The starting design was a nanobody directed against a DUF2218 domain-containing protein from Fulvimarina. All structures and binding effects described here were computed, and none was measured. Residues are numbered sequentially along each chain rather than by an antibody scheme.

Target sequence: MPASSTTFQTENATRYKQAMAKHFGHKIPVEETESAAVLGFEIGSGTIAITGDGLALTASSASADDLATIEDVLERHLERFAFREEFPKLHWQRAEAGEEG

Starting nanobody: EVQLAESGGGLVEPGGSLRLSCAASGRISVIVYMGWGRQAPGKQRELVATIFVGGKTLYVDSVKGRFTISRDNAKNTVYLQMNSLKPEDTAVYYCNALWLGSDGVLRNSWGQGTQVTVSS

A model of the two together, with the target as the first chain:
Amino acid sequence: MPASSTTFQTENATRYKQAMAKHFGHKIPVEETESAAVLGFEIGSGTIAITGDGLALTASSASADDLATIEDVLERHLERFAFREEFPKLHWQRAEAGEEG
Amino acid sequence: EVQLAESGGGLVEPGGSLRLSCAASGRISVIVYMGWGRQAPGKQRELVATIFVGGKTLYVDSVKGRFTISRDNAKNTVYLQMNSLKPEDTAVYYCNALWLGSDGVLRNSWGQGTQVTVSS
């Protein structure tokens, strides 16, 4: 199954994860822990996970078009919450579910 | 690392049913999805069923209406209810999880497999 991930280095990882989980939780199913939030989009799933250097974002879907849509939604919303710091274009790396990887 | 423990395979007559279980354990930052794949002799492994957070499910066409994937969040366990089994369903069934480690790397884990044999 198509899946991809990217990272964003920041000192504000916890704040951004919480803000995104709260925002999406009004609209879609969200499962949240201390270190991660998993977002249940109609077209697939997104995750926001705290790492040692910041955040990791993941997207997964049955189709490449829907995967790209989830990537865009996650990146644009993170950019909005990170409005006080430099926000680079994120580089999403594709991984194939069901293949070694 | 995630460890996956499958159970529930066996020998069954055509038209019969089996229920597979898979329990996930280990140091898990987040699970993106869990599911089942199968590999018949001489064929490539194929995904069979997947369950996402929020409960959305996906199935390969050949099992739709016959197989049901579900999960028990309290036990970190996923199940595959296989009904109306056919000889073509004979394969090793593997539990699968796509998960994210604390290093931000997306990883794909597979269990050891459990044999399902549908006898003619």

In the starting model, the binder's Y33 (CDR1), L47 (framework), and T50, F52 and L58 (CDR2) gathered around the target's N-terminal M1, with L58 also reaching target A62. Elsewhere in CDR2, V53 packed against target V38, and K56 hydrogen-bonded to the backbone of target E42. In CDR3, L100 and L106 rested on target T58, with L106 also meeting target S5, while framework W110 lay against target G98. Each candidate was made from the best design so far, called the template, and compared with it. All mutations were in the binder.

The first candidate combined S29->T in CDR1 with K56->R in CDR2 and gave a predicted gain. Position 29 remained peripheral, with threonine only grazing target S35 and I50. R56 hydrogen-bonded to target S45, replacing the lysine's bond to the E42 backbone. The pose shifted, bringing binder L98 onto target A3 and binder V105 onto target E96, although binder T50 left M1 and binder E1 approached the like-charged target E99. Arginine's longer reach and additional donors may have helped, but neither mutation was tested alone. This candidate became the template.

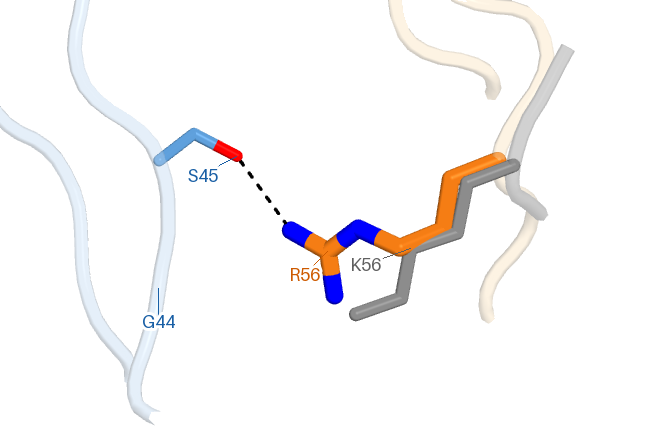
K56->R near target G44 and S45, with the old binder laid onto the new pose; in close-ups the old side chain is gray, the new one orange and target residues blue. Throughout, dashed lines are the polar contacts of just the one model drawn; the description keeps to bonds found in a majority of the models.

L106->I in CDR3 left the ranking essentially unchanged. The leucine had packed against target A3, S4, S5, T58 and A95 and formed a backbone-to-backbone hydrogen bond with target E96. Isoleucine, which branches closer to the main chain, kept only T58. In the shifted pose, binder V30 reached target V38 and binder V53 reached target P29 and E31, which may have offset the losses. The template was retained.

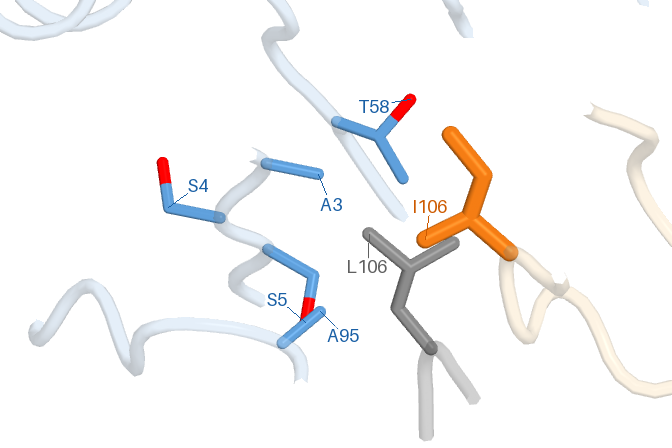
L106->I with target A3, S4, S5, T58 and A95.

V30->W in CDR1 together with V105->N in CDR3 scored far below the template. The valines had packed against target A36 and E96, respectively, and the candidate could not be placed reliably on the target. A bulky indole at position 30 or a polar amide at position 105 could each have disturbed the fit, but their effects could not be separated. Both were discarded.

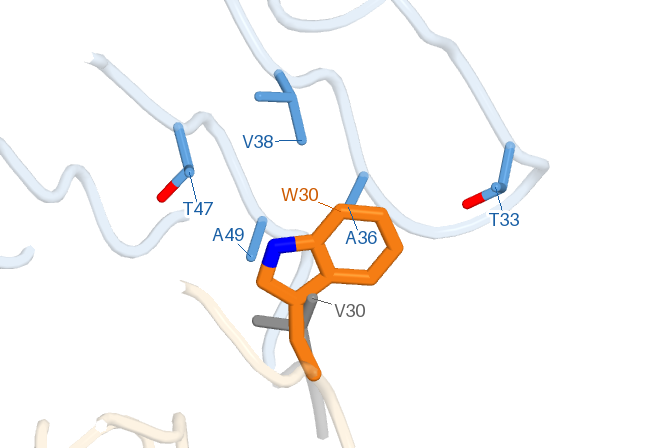
V30->W with target T33, A36, V38, T47 and A49.

The pairing of V53->I in CDR2 with L106->F ranked lower and was not kept. It enlarged both the side chain resting on target V38 and the one nestled among target A3, S4, S5, T58 and A95. The resulting pose was uncertain, so crowding at either site remained only a possible explanation.

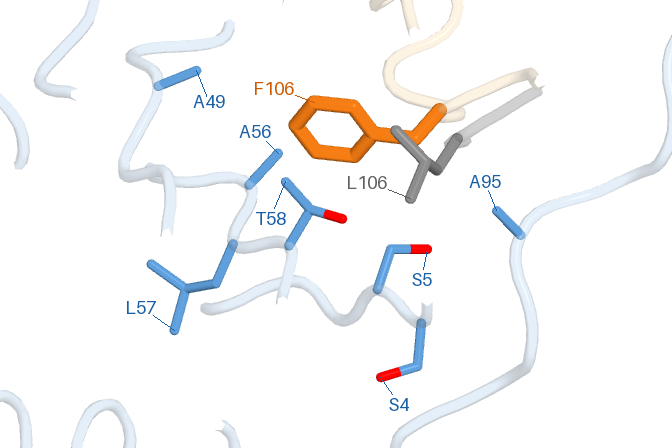
L106->F with target S4, S5, A49, A56, L57, T58 and A95.

Two CDR1 mutations, V30->M and Y33->M, produced no appreciable predicted change. M30 packed against target T47 instead of A36, while M33 only brushed target M1, against which the tyrosine had packed. Binder R107 also lost its contact with target G98. Position 30 thus appeared able to accommodate a longer, flexible side chain, and the ring at position 33 seemed dispensable. The template stayed in place.

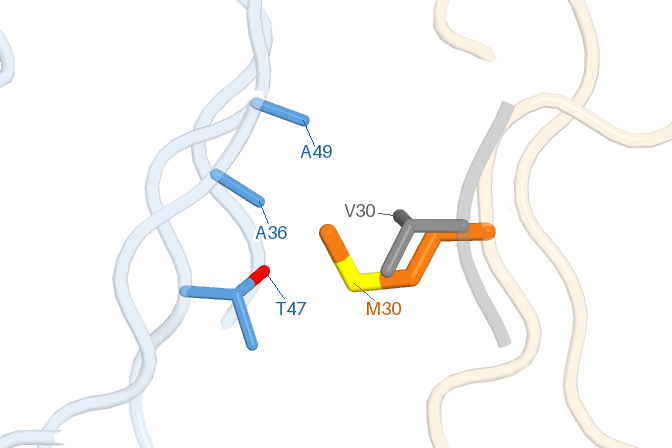
V30->M with target A36, T47 and A49.

On its own, N108->L in CDR3 gave a predicted loss. The main chain of N108 had hydrogen-bonded to the backbone of target E96 and G98, whereas L108 made only glancing contact with target A97 and G98. Packing between binder R107 and target G98 disappeared as well. Because the lost bonds belonged to the main chain, the effect was probably indirect, with leucine altering how this stretch lay along the target's polar C-terminal tail. Asparagine was retained.

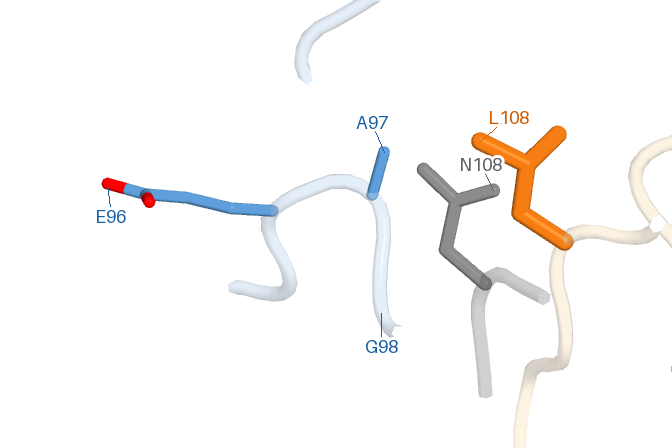
N108->L with target E96, A97 and G98.

A candidate carrying V32->A in CDR1 and R56->F was predicted to bind worse. V32 had lightly touched target T47 and T58, and alanine kept only a faint contact with T47. Phenylalanine could not replace the arginine's hydrogen bond to target S45 and found no stable partner. The pose moved, adding a salt bridge from binder R71 to target E31 and packing of binder T50 and L58 on M1, but breaking the contacts of binder L98 and V105. The result was consistent with a preference for a donor at position 56, although V32->A may have contributed. Neither mutation was kept.

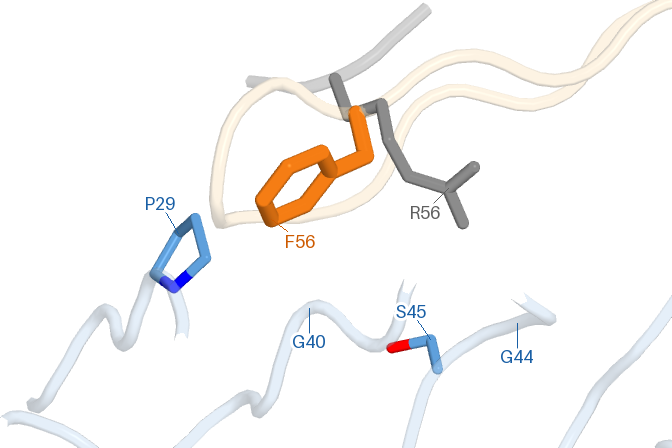
R56->F with target P29, G40, G44 and S45.

With F52->Y and L58->N, both in CDR2, the candidate scored level with the template. Tyrosine packed against target M1 and S45 as phenylalanine had, and its hydroxyl added no hydrogen bond to the target. L58 had only skimmed M1, so the absence of a lasting contact from asparagine apparently cost little. The template was unchanged.

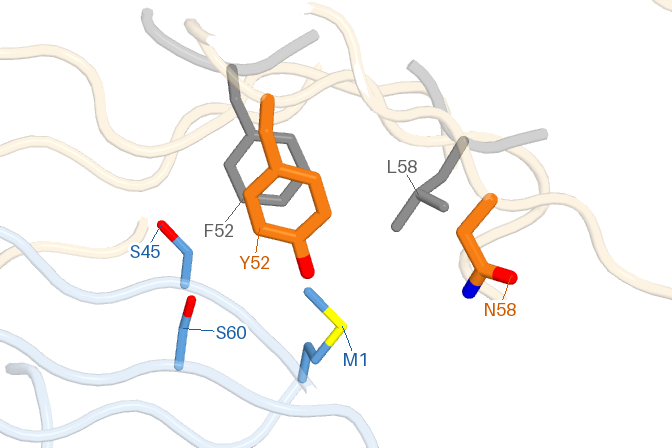
F52->Y and L58->N with target M1, S45 and S60.

G54->N in CDR2 combined with L106->D led to a large predicted loss, and no dependable pose emerged. G54 had been in slight contact with target E31, while L106 had occupied the patch around target A3, T58 and A95. Burying a carboxylate against these uncharged residues would probably be costly, but replacing a flexible glycine might also have strained CDR2. The pair was dropped.

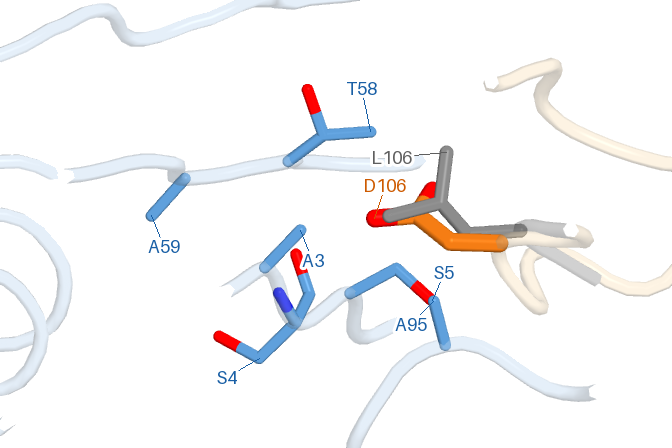
L106->D with target A3, S4, S5, T58, A59 and A95, with the variant laid onto the earlier design's pose.

The CDR3 mutations L106->Q and N108->Y together ranked below the template and were also dropped. Both positions had formed main-chain hydrogen bonds with target E96, and the candidate's placement was too uncertain to assign new contacts. Glutamine made a packing side chain polar, and tyrosine added bulk beside the target's tail. Either could have unsettled this part of the interface.

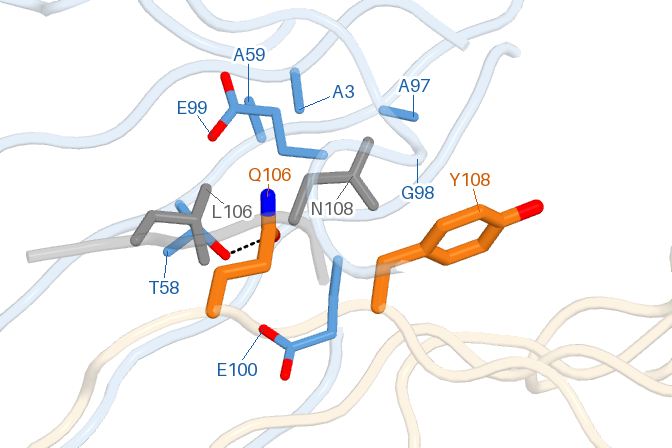
L106->Q and N108->Y with target A3, T58, A59, A97, G98, E99 and E100.

The single mutation L98->F in CDR3 was predicted to bind far worse. Leucine had packed against target A3, and with phenylalanine the model gave no trustworthy arrangement of the complex. Since both side chains are hydrophobic, the size or flat shape of the ring was the likely problem. Leucine remained.

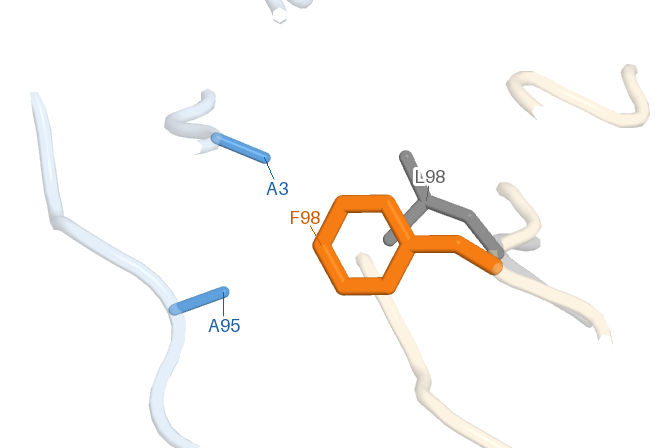
L98->F with target A3 and A95.

F52->D produced a large predicted gain. Phenylalanine had packed against target M1 and S45. Aspartate kept contact with M1, added packing on target S60, and hydrogen-bonded to both S45 and S60. A short carboxylate is well suited to accepting bonds from neighboring serine hydroxyls, which neither aromatic residue at this position had done. The pose shifted, with binder V32 settling on target T58, Y33 on target A3 and T50 on target M1, while binder L98 left A3, V105 left E96 and E1 moved away from target E99. The gain was attributable to this mutation alone and probably reflected both the new bonds and the reseating. The candidate became the template.

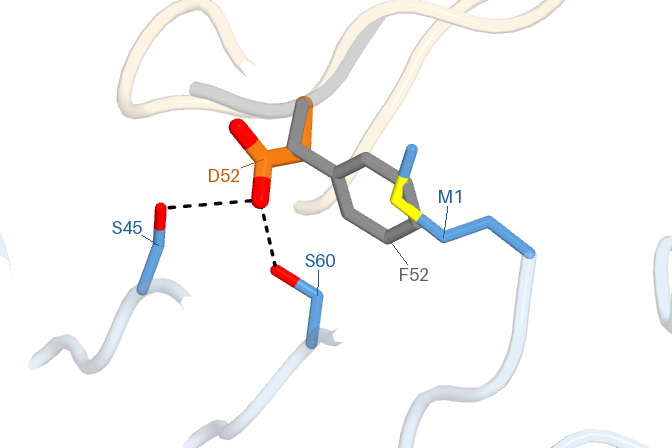
F52->D with target M1, S45 and S60, with the old binder laid onto the new pose.

Introducing G54->W in CDR2 and G104->Y in CDR3 placed the candidate far below the new template. The glycines had made only light contacts, G54 with target V38 and S45, and G104 with target S5, T7, T51 and A56. W54 spread over target P29, V30, E31, V38, L39 and G40, while Y104 packed against target A49, I50 and T51 and hydrogen-bonded to the I50 backbone. However, the pose changed, and the packing of binder V32 on T58, Y33 on A3 and T50 on M1 was lost. The rings may have pushed the binder out of a better seat despite their added contacts. Both glycines were kept.

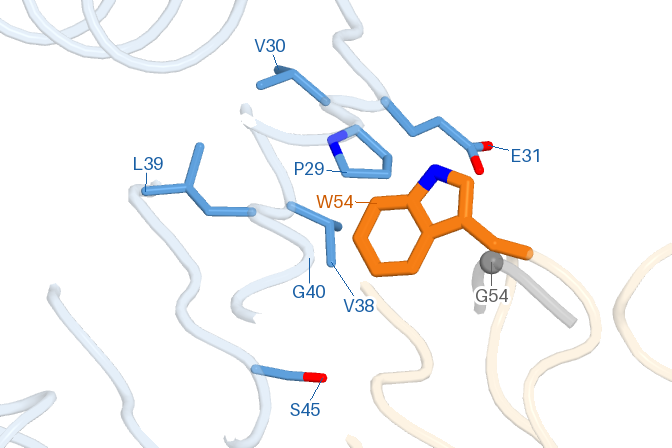
G54->W with target P29, V30, E31, V38, L39, G40 and S45, with the old binder laid onto the new pose.

Y33->A with L58->F scored above the template. Y33 had packed against target M1 and A3, whereas alanine only grazed M1 and A97, and F58 did not maintain the leucine's contact with M1. The new contacts arose elsewhere, along the target's tail: framework R45 formed a salt bridge with target E100, framework L47 packed against target A97, and binder N96 hydrogen-bonded to the backbone of target G98. Binder T50, L98 and S102 lost contacts with target M1, A95 and G52, respectively. Removing the tyrosine may have made room for the tail, but the two mutations were not separated. Both were carried forward in the new template.

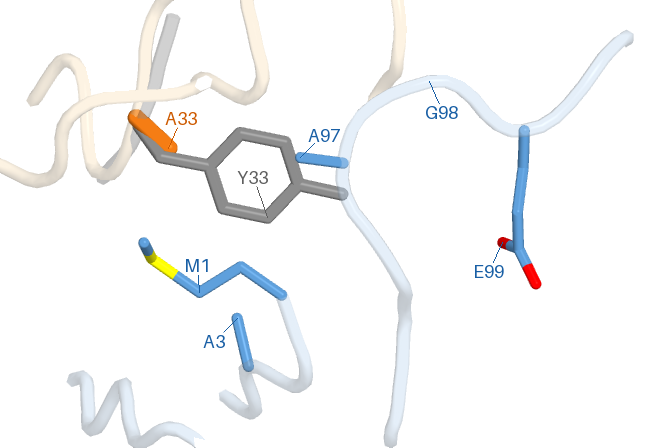
Y33->A with target M1, A3, A97, G98 and E99.

S102->G in CDR3 was neutral in the prediction. Serine had lightly touched target T51 and G52, and glycine still brushed T51. The hydroxyl appeared to contribute little at this edge of the interface, and the template was retained.

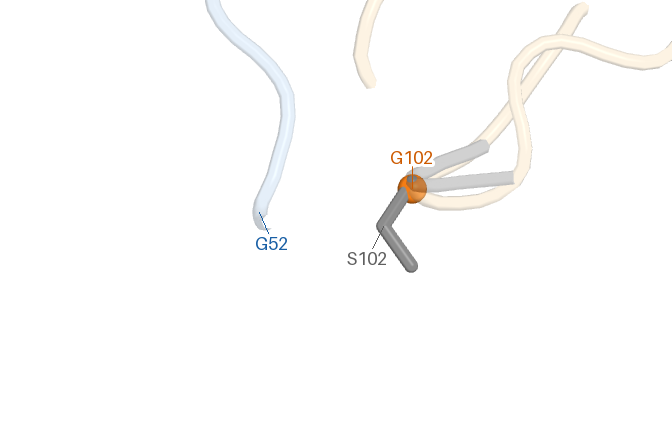
S102->G with target G52.

A33->I with S102->K ranked about the same as the template. Isoleucine packed more fully against target M1 and A97 than alanine had, and K102 formed a main-chain hydrogen bond with target G52. Binder T29 and L100 gained packing on target A49 and A56, and binder L98 moved from target A97 to A95. Against this, binder G104 lost its hydrogen bond to target S5 and binder L106 lost contact with target A3. These changes apparently balanced, and the mutations were not adopted.

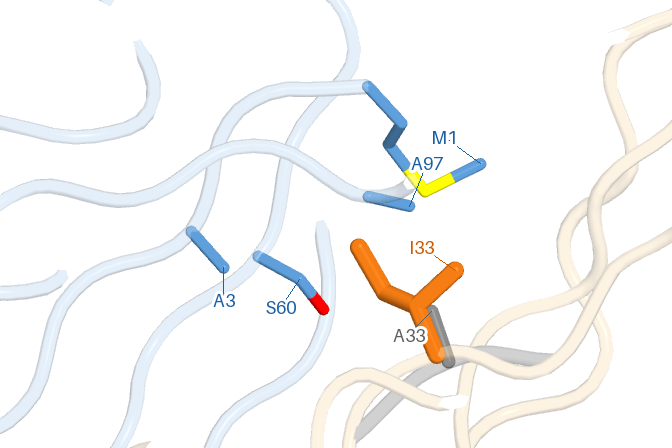
A33->I with target M1, A3, S60 and A97.

The best design overall carried S29->T, Y33->A, F52->D, K56->R and L58->F. It ranked far higher than the starting nanobody, and its interface was predicted with confidence.

Final nanobody: EVQLAESGGGLVEPGGSLRLSCAASGRITVIVAMGWGRQAPGKQRELVATIDVGGRTFYVDSVKGRFTISRDNAKNTVYLQMNSLKPEDTAVYYCNALWLGSDGVLRNSWGQGTQVTVSS

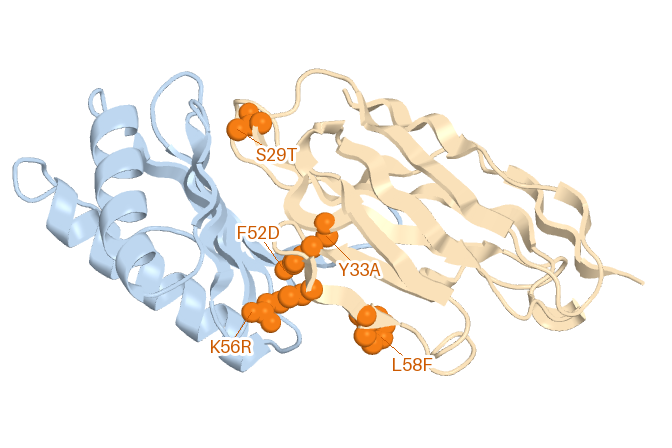
The whole final complex, with the target pale blue, the binder pale orange and the side chains that differ from the start shown as orange spheres.

The predictions favored a binder that combined specific polar contacts with aliphatic packing on the target's strands. The clearest preference was for a short hydrogen-bond acceptor at position 52, where aspartate engaged target S45 and S60. A long donor appeared to suit position 56, with arginine ultimately bonding to the backbone of target F41 and E42. Packing came from binder V30 and V53 on target T47, V53 on target V38, V32 and L100 on target T58, and L106 on target A3, S4, S5 and A95. The target's acidic tail was held by binder N96, N108 and W110 through hydrogen bonds to its backbone, by L47 and L98 on target A97, and by the positive charge of R45 opposite target E100.

Positions 33, 58 and 102 tolerated varied side chains, and isoleucine was tolerated at 106. The predictions argued against phenylalanine at 98 and leucine at 108, each tested alone. Less firmly, because the mutations came in pairs, they disfavored polar or aromatic residues at 106, loss of the donor at 56, and large rings at 30, 54, 104 and 108.